# Side chains at the interface of a LiaR minibinder

Our target is LiaR, a transcriptional regulatory protein from Micrococcales. The site is a patch of mostly nonpolar helical residues, bordered by loops that carry polar and charged side chains.

Target sequence: MIRVLLVDDDPLVRQLLSAVLAAAPDVDVVGTATDGDEVADAVAAHRPDVVLMDLQMRRVGGIAATAALQRRPDAPRVVALTSFGSDDAVRAALDAGVVGFVNKTADPEDVVKVLRDVAAGHGGLDPAAQRALIDGRGADRAGTDRQREAQVRLAALTAREREVVEWLPHGLSNPQIAERTYLSASTVKQHLSSAMRTLGVDSREALAVVVDRAGATARPD

Starting minibinder, 66 residues long: SKEVMEAVIRAAIKYVDIKNRIEKSLSELEQAVWEDDEKYAEWEKLADETNAVFKEIDNEFIELLQ

Structure prediction before any mutation:
């Protein structure tokens, strides 16, 4: 019996994957979590073999949550739930200790196969993720260096820019960030534009990756 | 029934796939219009309307999937 904790902030994705996995007699969804800050407690409560971990959640992203789990000596295996992946996002997840990847819209049989492979001690990776794993074999020793590099990059931002960008890994819109930071939405957009120029990135998604790697994600109260 | 639930699962998978593709396209469009204040405001309205429709459809599928 493969004990699975399902972590995703989208209620439809949780319900869909629960329905998909219910058809597999060797898989048991023992619990769910809706955000990365819930994961440690859910792992302690349910003691899963495998965590299906959404990488993009509102308060704490899946990469940060995976890294926190990996500090434990009895960490479960983590399989990332992806919609789309870049080589950089795949490498960051592997650096954090992810051992498999599953598309949220994969055929049900492919989801189950990945869970079985990972539970048996193998990687459950598509070809692109497998290549990233091979290339990143120094990831454990390099993970702290990448965090430091990201922290140095963020240090180039102004204090206002940092306040704004720290909300990006939560997936908030500009008006939602504006509410949290007491700015206008247009001011938030201007800070994001300036931060992207300073860091040499071309999207808010790439900017969010830098924030997440640095461990600088804002904590909602 | 089992046959109905399997059909709902298949439809939900297709819906989540197209929703994700549309969300990716909206993100790419945001980048394309980022420097144009008028077009960015139009993008914001489109994104808000699109997300509202997705929330309605999500809730229908959640009910069907139990």
């Amino acid at each position: 019996m493969i004990r699975v904790l399902l972590v995703d902030d989208d209620p439809l994705v949780r319900q869909l994957l629960s329905a998909v996995l219910a058809a597999a007699p060797d898989v048991d969804v023992v619990g769910t979590a809706t955000d990365g800050d819930e994961v440690a407690d859910a792992v302690a409560a349910h003691r899963p073999d495998v965590v299906l971990m959404d990488l993009q959640m509102r308060r704490v992203g899946g990469i940060a949550a995976t890294a926190a789990l990996q500090r434990r000596p009895d960490a479960p295996r983590v399989v990332a739930l992806t919609s789309f992946g870049s080589d950089d996002a795949v490498r960051a997840a592997l650096d954090a200790g992810v051992v498999g990847f599953v598309n949220k819209t994969a055929d049900p049989e492919d989801v189950v196969k990945v869970l079985r492979d990972v539970a048996a001690g193998h990687g459950g990776l598509d070809p692109a993720a497998q290549r990233a794993l091979i290339d990143g074999r120094g990831a454990d020793r390099a993970g702290t260096d990448r965090q430091r590099e990201a922290q140095v990059r963020l240090a180039a931002l102004t204090a206002r820019e940092r306040e704004v960008v720290e909300w990006l890994p939560h997936g908030l819109s500009n008006p939602q960030i504006a509410e949290r930071t007491y700015l206008s939405a247009s001011t938030v957009k201007q800070h994001l534009s300036s931060a992207m120029r300073t860091l040499g990135v071309d999207s808010r998604e790439a900017l969010a990756v830098v924030v997440d790697r640095a461990g600088a994600t804002a904590r909602p109260d | 029934s089992k046959e109905v639930m399997e059909a709902v699962i298949r439809a939900a998978i297709k819906y989540v796939d197209i929703k994700n593709r549309i969300e990716k396209s909206l993100s790419e469009l945001e980048q394309a219009v980022w420097e144009d204040d008028e077009k960015y405001a139009e993008w914001e309205k489109l994104a808000d309307e699109t997300n509202a429709v997705f929330k309605e459809i999500d809730n229908e599928f959640i009910e069907l999937l139990q």

At the start, both binder helices lie against target Leu12 and Leu16. Helix 1 also reaches Asp10, Ser83 and Thr105, while helix 2 meets Pro11 and Gln15. Binder Trp34 and Tyr40 touch another region, around target Lys189.

Every structure and outcome here comes from prediction, and none has been measured. We compare each mutant with the current lead, the best design up to that point.

## L65R

This mutant comes out far behind in the prediction. Binder Leu65, on helix 2, rests against target Gln15 and Leu16 and makes a backbone hydrogen bond to Gln15. With arginine, the binder has no reliable placement. A long, charged side chain probably suits this partly nonpolar spot poorly, and we keep leucine.

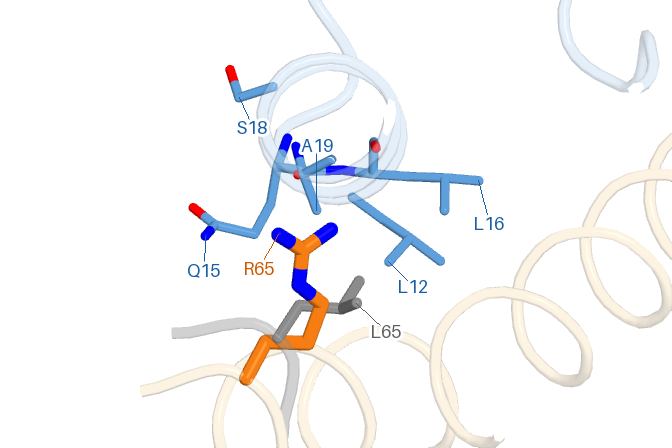
L65R is overlaid on the earlier pose, with the old side chain gray, the new one orange, and target residues including Gln15 and Leu16 blue. The close-ups each come from a single predicted structure, whose polar contacts are dashed; a bond that most other predictions lack is treated as absent in the text.

## E44M and D58L

Together, these mutations are predicted to be strongly deleterious. Both lie on helix 2, where Glu44 has no stable target contact and Asp58 touches target Leu12 near the negative Asp10. Removing a like charge looks attractive, yet the mutant has no convincing binding mode. We cannot assign the loss to either mutation alone, and neither is kept.

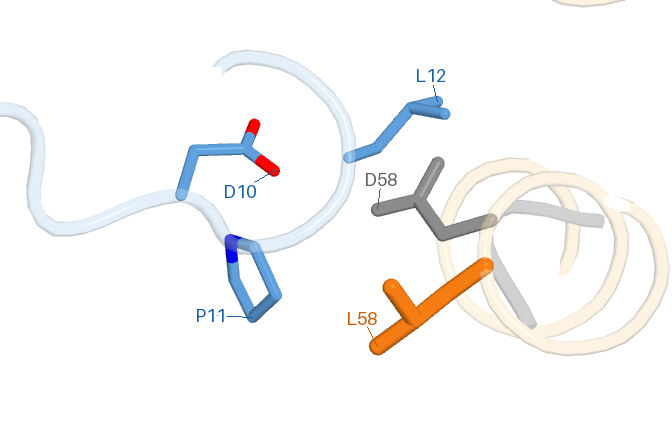
D58L is overlaid on the earlier pose beside target Asp10, Pro11 and Leu12.

## Y15A

The prediction for Y15A is neutral. Tyr15, on binder helix 1, leans on target Leu12, and alanine gives up that contact while binder Ile62 gains one with target Gln15. The aromatic ring therefore seems dispensable here, but with no gain the current lead stays.

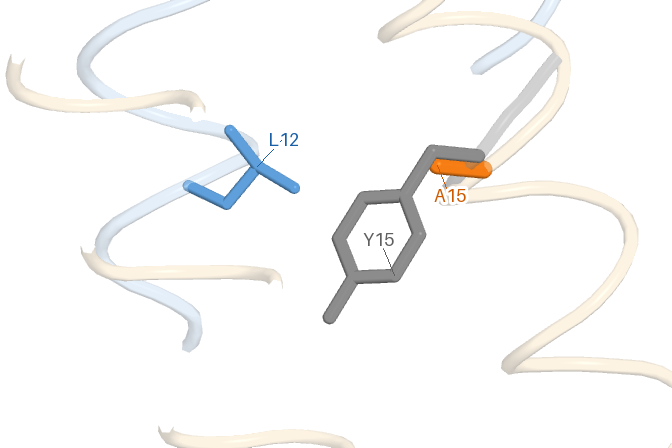
Y15A is shown beside target Leu12.

## L65H

Histidine at position 65 falls far behind in the prediction. Where leucine fits against target Gln15 and Leu16, we now have a flat, polar ring, and the binder cannot be placed with confidence. Histidine is usually uncharged, so the trouble at this position probably extends beyond charge. Leucine stays.

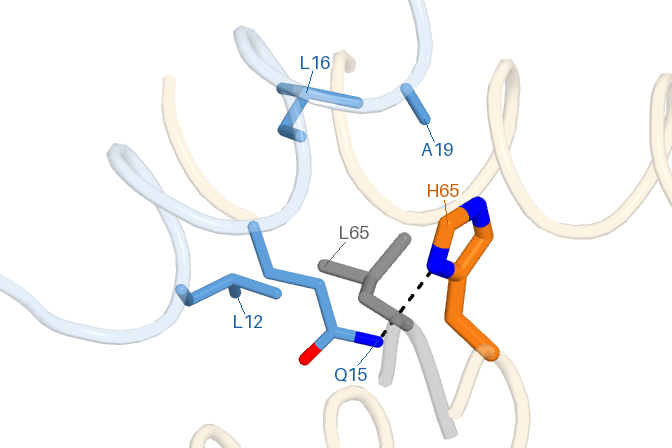
L65H is shown with target Leu12, Gln15, Leu16 and Ala19.

## D58W

D58W is predicted to be strongly deleterious, and we set it aside. Tryptophan removes the like charge near target Asp10 and could in principle cover more of Leu12, but no dependable pose emerges. Its bulk or its nonpolar character may be responsible, though we have no new contacts to judge by.

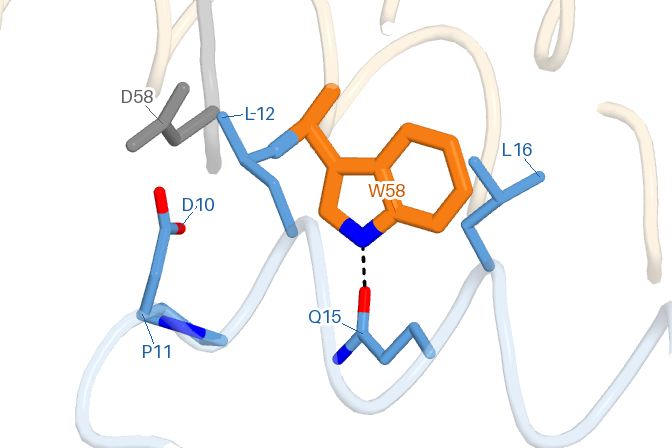
D58W is shown with target Asp10, Pro11, Leu12, Gln15 and Leu16.

## Y40R

This mutant comes out ahead in the prediction and becomes the current lead. Tyr40, on binder helix 2, hydrogen-bonds to target Asn174 and lies against Lys189, whereas arginine finds no lasting partner. The pose shifts, and binder Trp34 loses its hydrogen bonds to target Lys189 and Ser193 and its contact with Leu192. These losses do not explain the gain, but they suggest that those interactions are expendable.

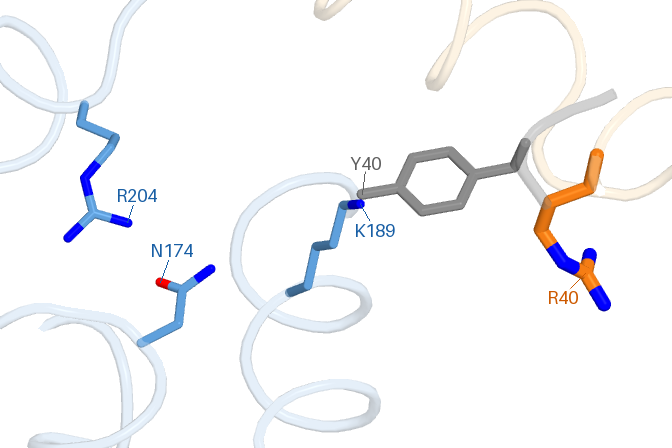
Y40R is shown with target Asn174, Lys189 and Arg204.

## I13Y

Tyrosine at position 13 is predicted to be deleterious. Binder Ile13, on helix 1, nestles among target Leu16, Thr105 and Pro108. Tyrosine keeps those neighbors, reaches Val20 and hydrogen-bonds to the backbone of Ala106, but the binder moves. The larger ring may force a less favorable fit despite the added contacts, and we retain isoleucine.

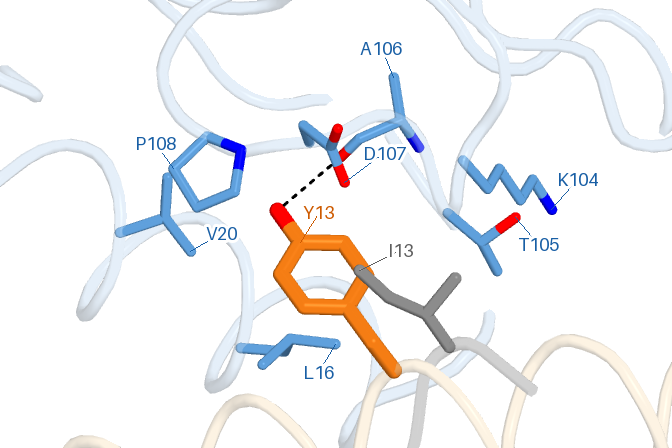
I13Y is shown among target residues including Leu16, Val20, Thr105, Ala106 and Pro108.

## D17K and D48N

This pair comes out level in the prediction and is not carried forward. On helix 1, lysine touches target Thr105 just as Asp17 does, while position 48 on helix 2 has no consistent target contact either way. Binder Asn20 loses its hydrogen bond to target Ser83, at no evident net cost.

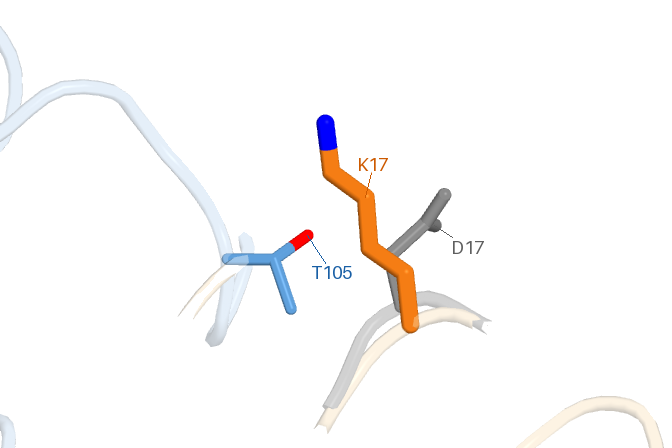
D17K is shown next to target Thr105.

## L65V

L65V lands far behind the current lead in the prediction. Valine still touches target Gln15 and Leu16, but the backbone hydrogen bond to Gln15 disappears. On helix 1, binder Ile9 also loses target Ala19, and binder Ile13 loses Leu16 and Pro108. Taken with arginine and histidine, this suggests that leucine's shape matters along with its nonpolar character, so it remains.

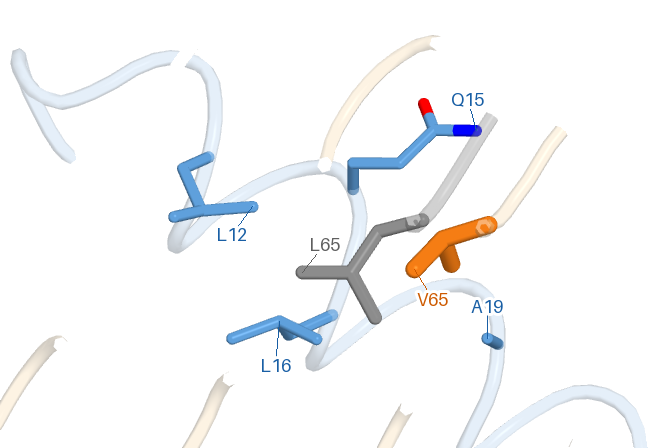
L65V is shown with target Leu12, Gln15, Leu16 and Ala19.

## E30W

This mutation is predicted to be neutral. Neither glutamate nor tryptophan at this helix 1 position engages the target consistently, although the pose changes. A large aromatic side chain apparently adds little without a surface to settle on, and the current lead stands.

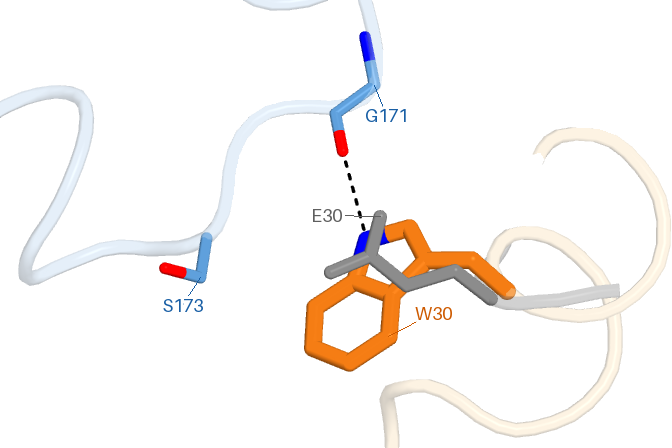
E30W is shown near target Gly171 and Ser173, with the old binder overlaid on the new pose.

## I62E

Glutamate at position 62 is predicted to be strongly deleterious. Ile62, on binder helix 2, covers target Pro11 and Leu12. Glutamate keeps Leu12 but trades Pro11 for Gln15, the binder shifts, and its Leu65 loses the backbone hydrogen bond to Gln15. A carboxylate prefers water, which plausibly makes it a poor partner for this nonpolar surface. We keep isoleucine.

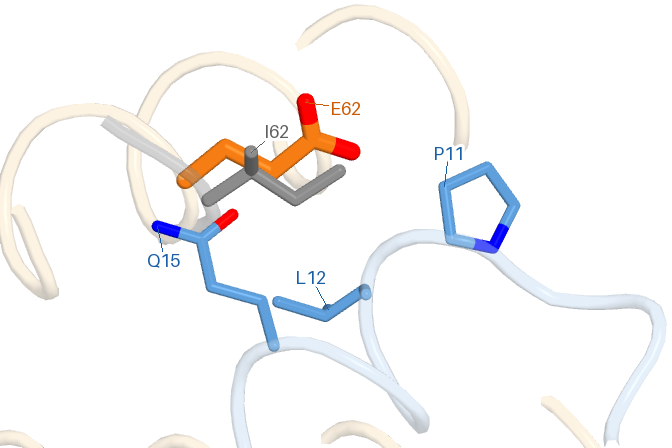
I62E is shown against target Pro11, Leu12 and Gln15.

## K19R

K19R is predicted to be beneficial, and it joins Y40R in the current lead. Both lysine and arginine form a salt bridge from helix 1 to target Asp10. Arginine's broad guanidinium group may offer better geometry for pairing with the carboxylate, though the contacts alone do not establish that. The gain comes even as binder Asn20 loses its hydrogen bond to target Ser83.

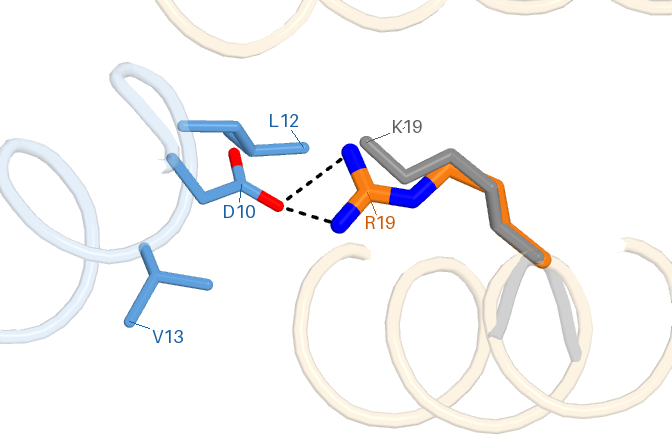
K19R is shown with target Asp10, Leu12 and Val13, with the old binder overlaid on the new pose.

## D17Q

Here the prediction is essentially unchanged. Glutamine preserves the contact that binder Asp17 makes with target Thr105 and adds a hydrogen bond to it. That bond may simply replace one with water, leaving little net benefit. Aspartate stays.

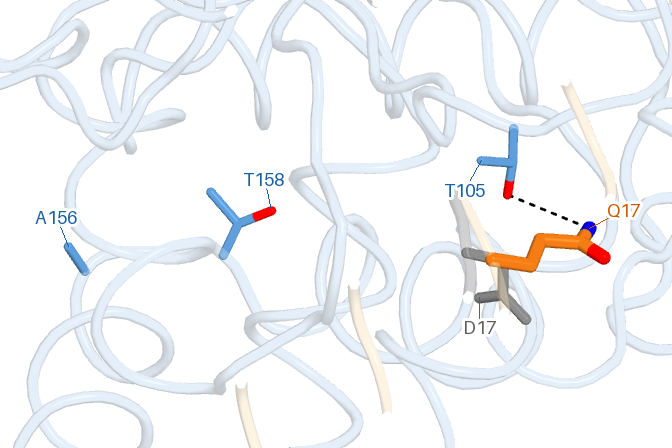
D17Q is shown with target Thr105, Ala156 and Thr158.

## A52E

A52E comes out even with the current lead in the prediction and is not adopted. Neither side chain at this helix 2 position holds a target contact, so the added charge probably just sits in solvent.

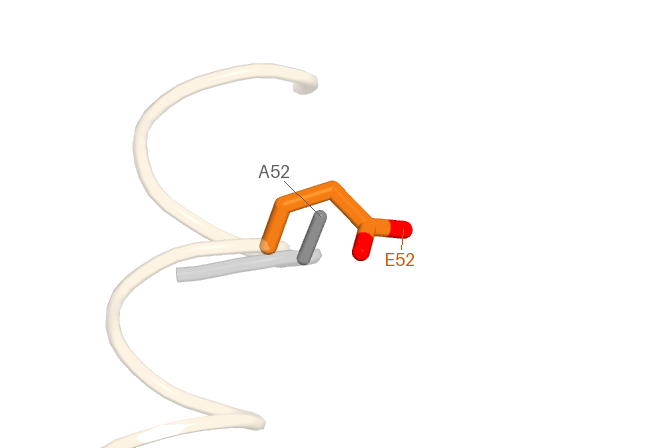
A52E is shown with no target residue near enough to draw.

## D58F

Phenylalanine at position 58 puts the mutant far behind in the prediction. Aspartate touches target Leu12 beside Asp10, whereas the mutant has no trustworthy pose. As with tryptophan and the leucine-containing pair, a larger, nonpolar residue here accompanies a large loss. The position may favor something small and polar, but the contacts do not tell us why. We keep Asp58.

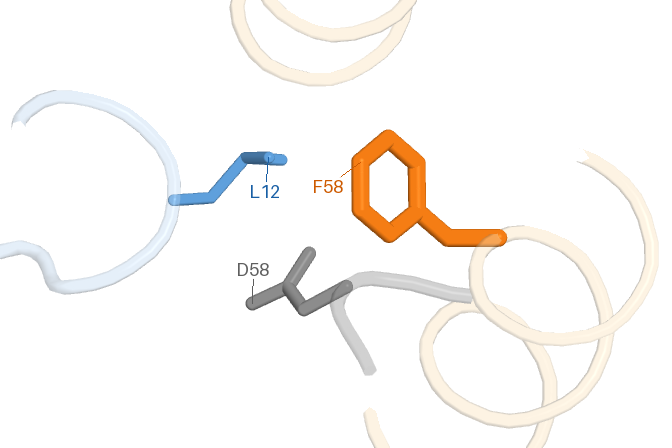
D58F is overlaid on the earlier pose beside target Leu12.

## V16L and W34G

The double mutant comes out ahead in the prediction, and both mutations enter the current lead. On helix 1, binder Val16 touches target Leu12 and Thr105; leucine keeps Thr105 and exchanges Leu12 for Val13. Meanwhile, binder Asp17 loses target Thr105, and binder Phe61 loses Leu12.

In the binder's loop, Trp34 by now has no persistent target contact, and glycine makes none either. Leucine may fit the surface better, or glycine may relax the loop, but we cannot separate their effects.

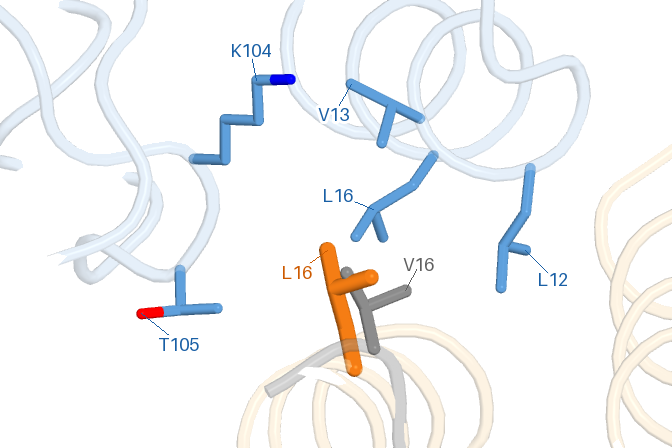
V16L is shown with target Leu12, Val13, Leu16, Lys104 and Thr105.

## The design with V16L, K19R, W34G and Y40R

This combination is the best of the series. It comes out far ahead of the start in the prediction, and its interface is modelled with confidence.

Final sequence: SKEVMEAVIRAAIKYLDIRNRIEKSLSELEQAVGEDDEKRAEWEKLADETNAVFKEIDNEFIELLQ

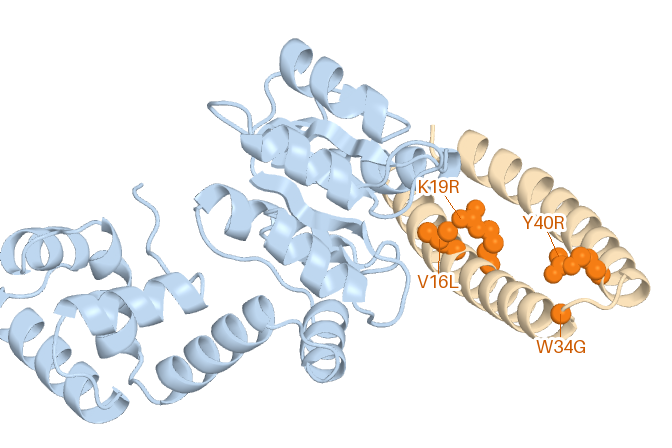
The whole final complex shows the target in pale blue and the binder in pale orange, with side chains that differ from the start as orange spheres.

So what does LiaR want from a binder? The predictions favor aliphatic side chains from both helices over its nonpolar patch. On helix 1, Ile9 meets target Leu16, Ala19 and Val20; Ile13 meets target Leu16, Thr105 and Pro108; and the binder's own Leu16 meets target Val13 and Thr105. On helix 2, Ile62 covers target Pro11, Leu12 and Gln15, while Leu65 lies against target Gln15 and Leu16 and keeps its backbone hydrogen bond.

Near target Asp10, the predictions favor arginine at binder position 19 for the salt bridge and, despite the like charge, aspartate at 58. Binder positions 15, 17, 30, 48 and 52 tolerate the mutations tried, and the starting contacts around target Lys189 appear unnecessary. What the predictions disfavor is a bulky tyrosine at 13, large nonpolar residues at 58, glutamate at 62, and a charged, polar or shorter replacement for leucine at 65.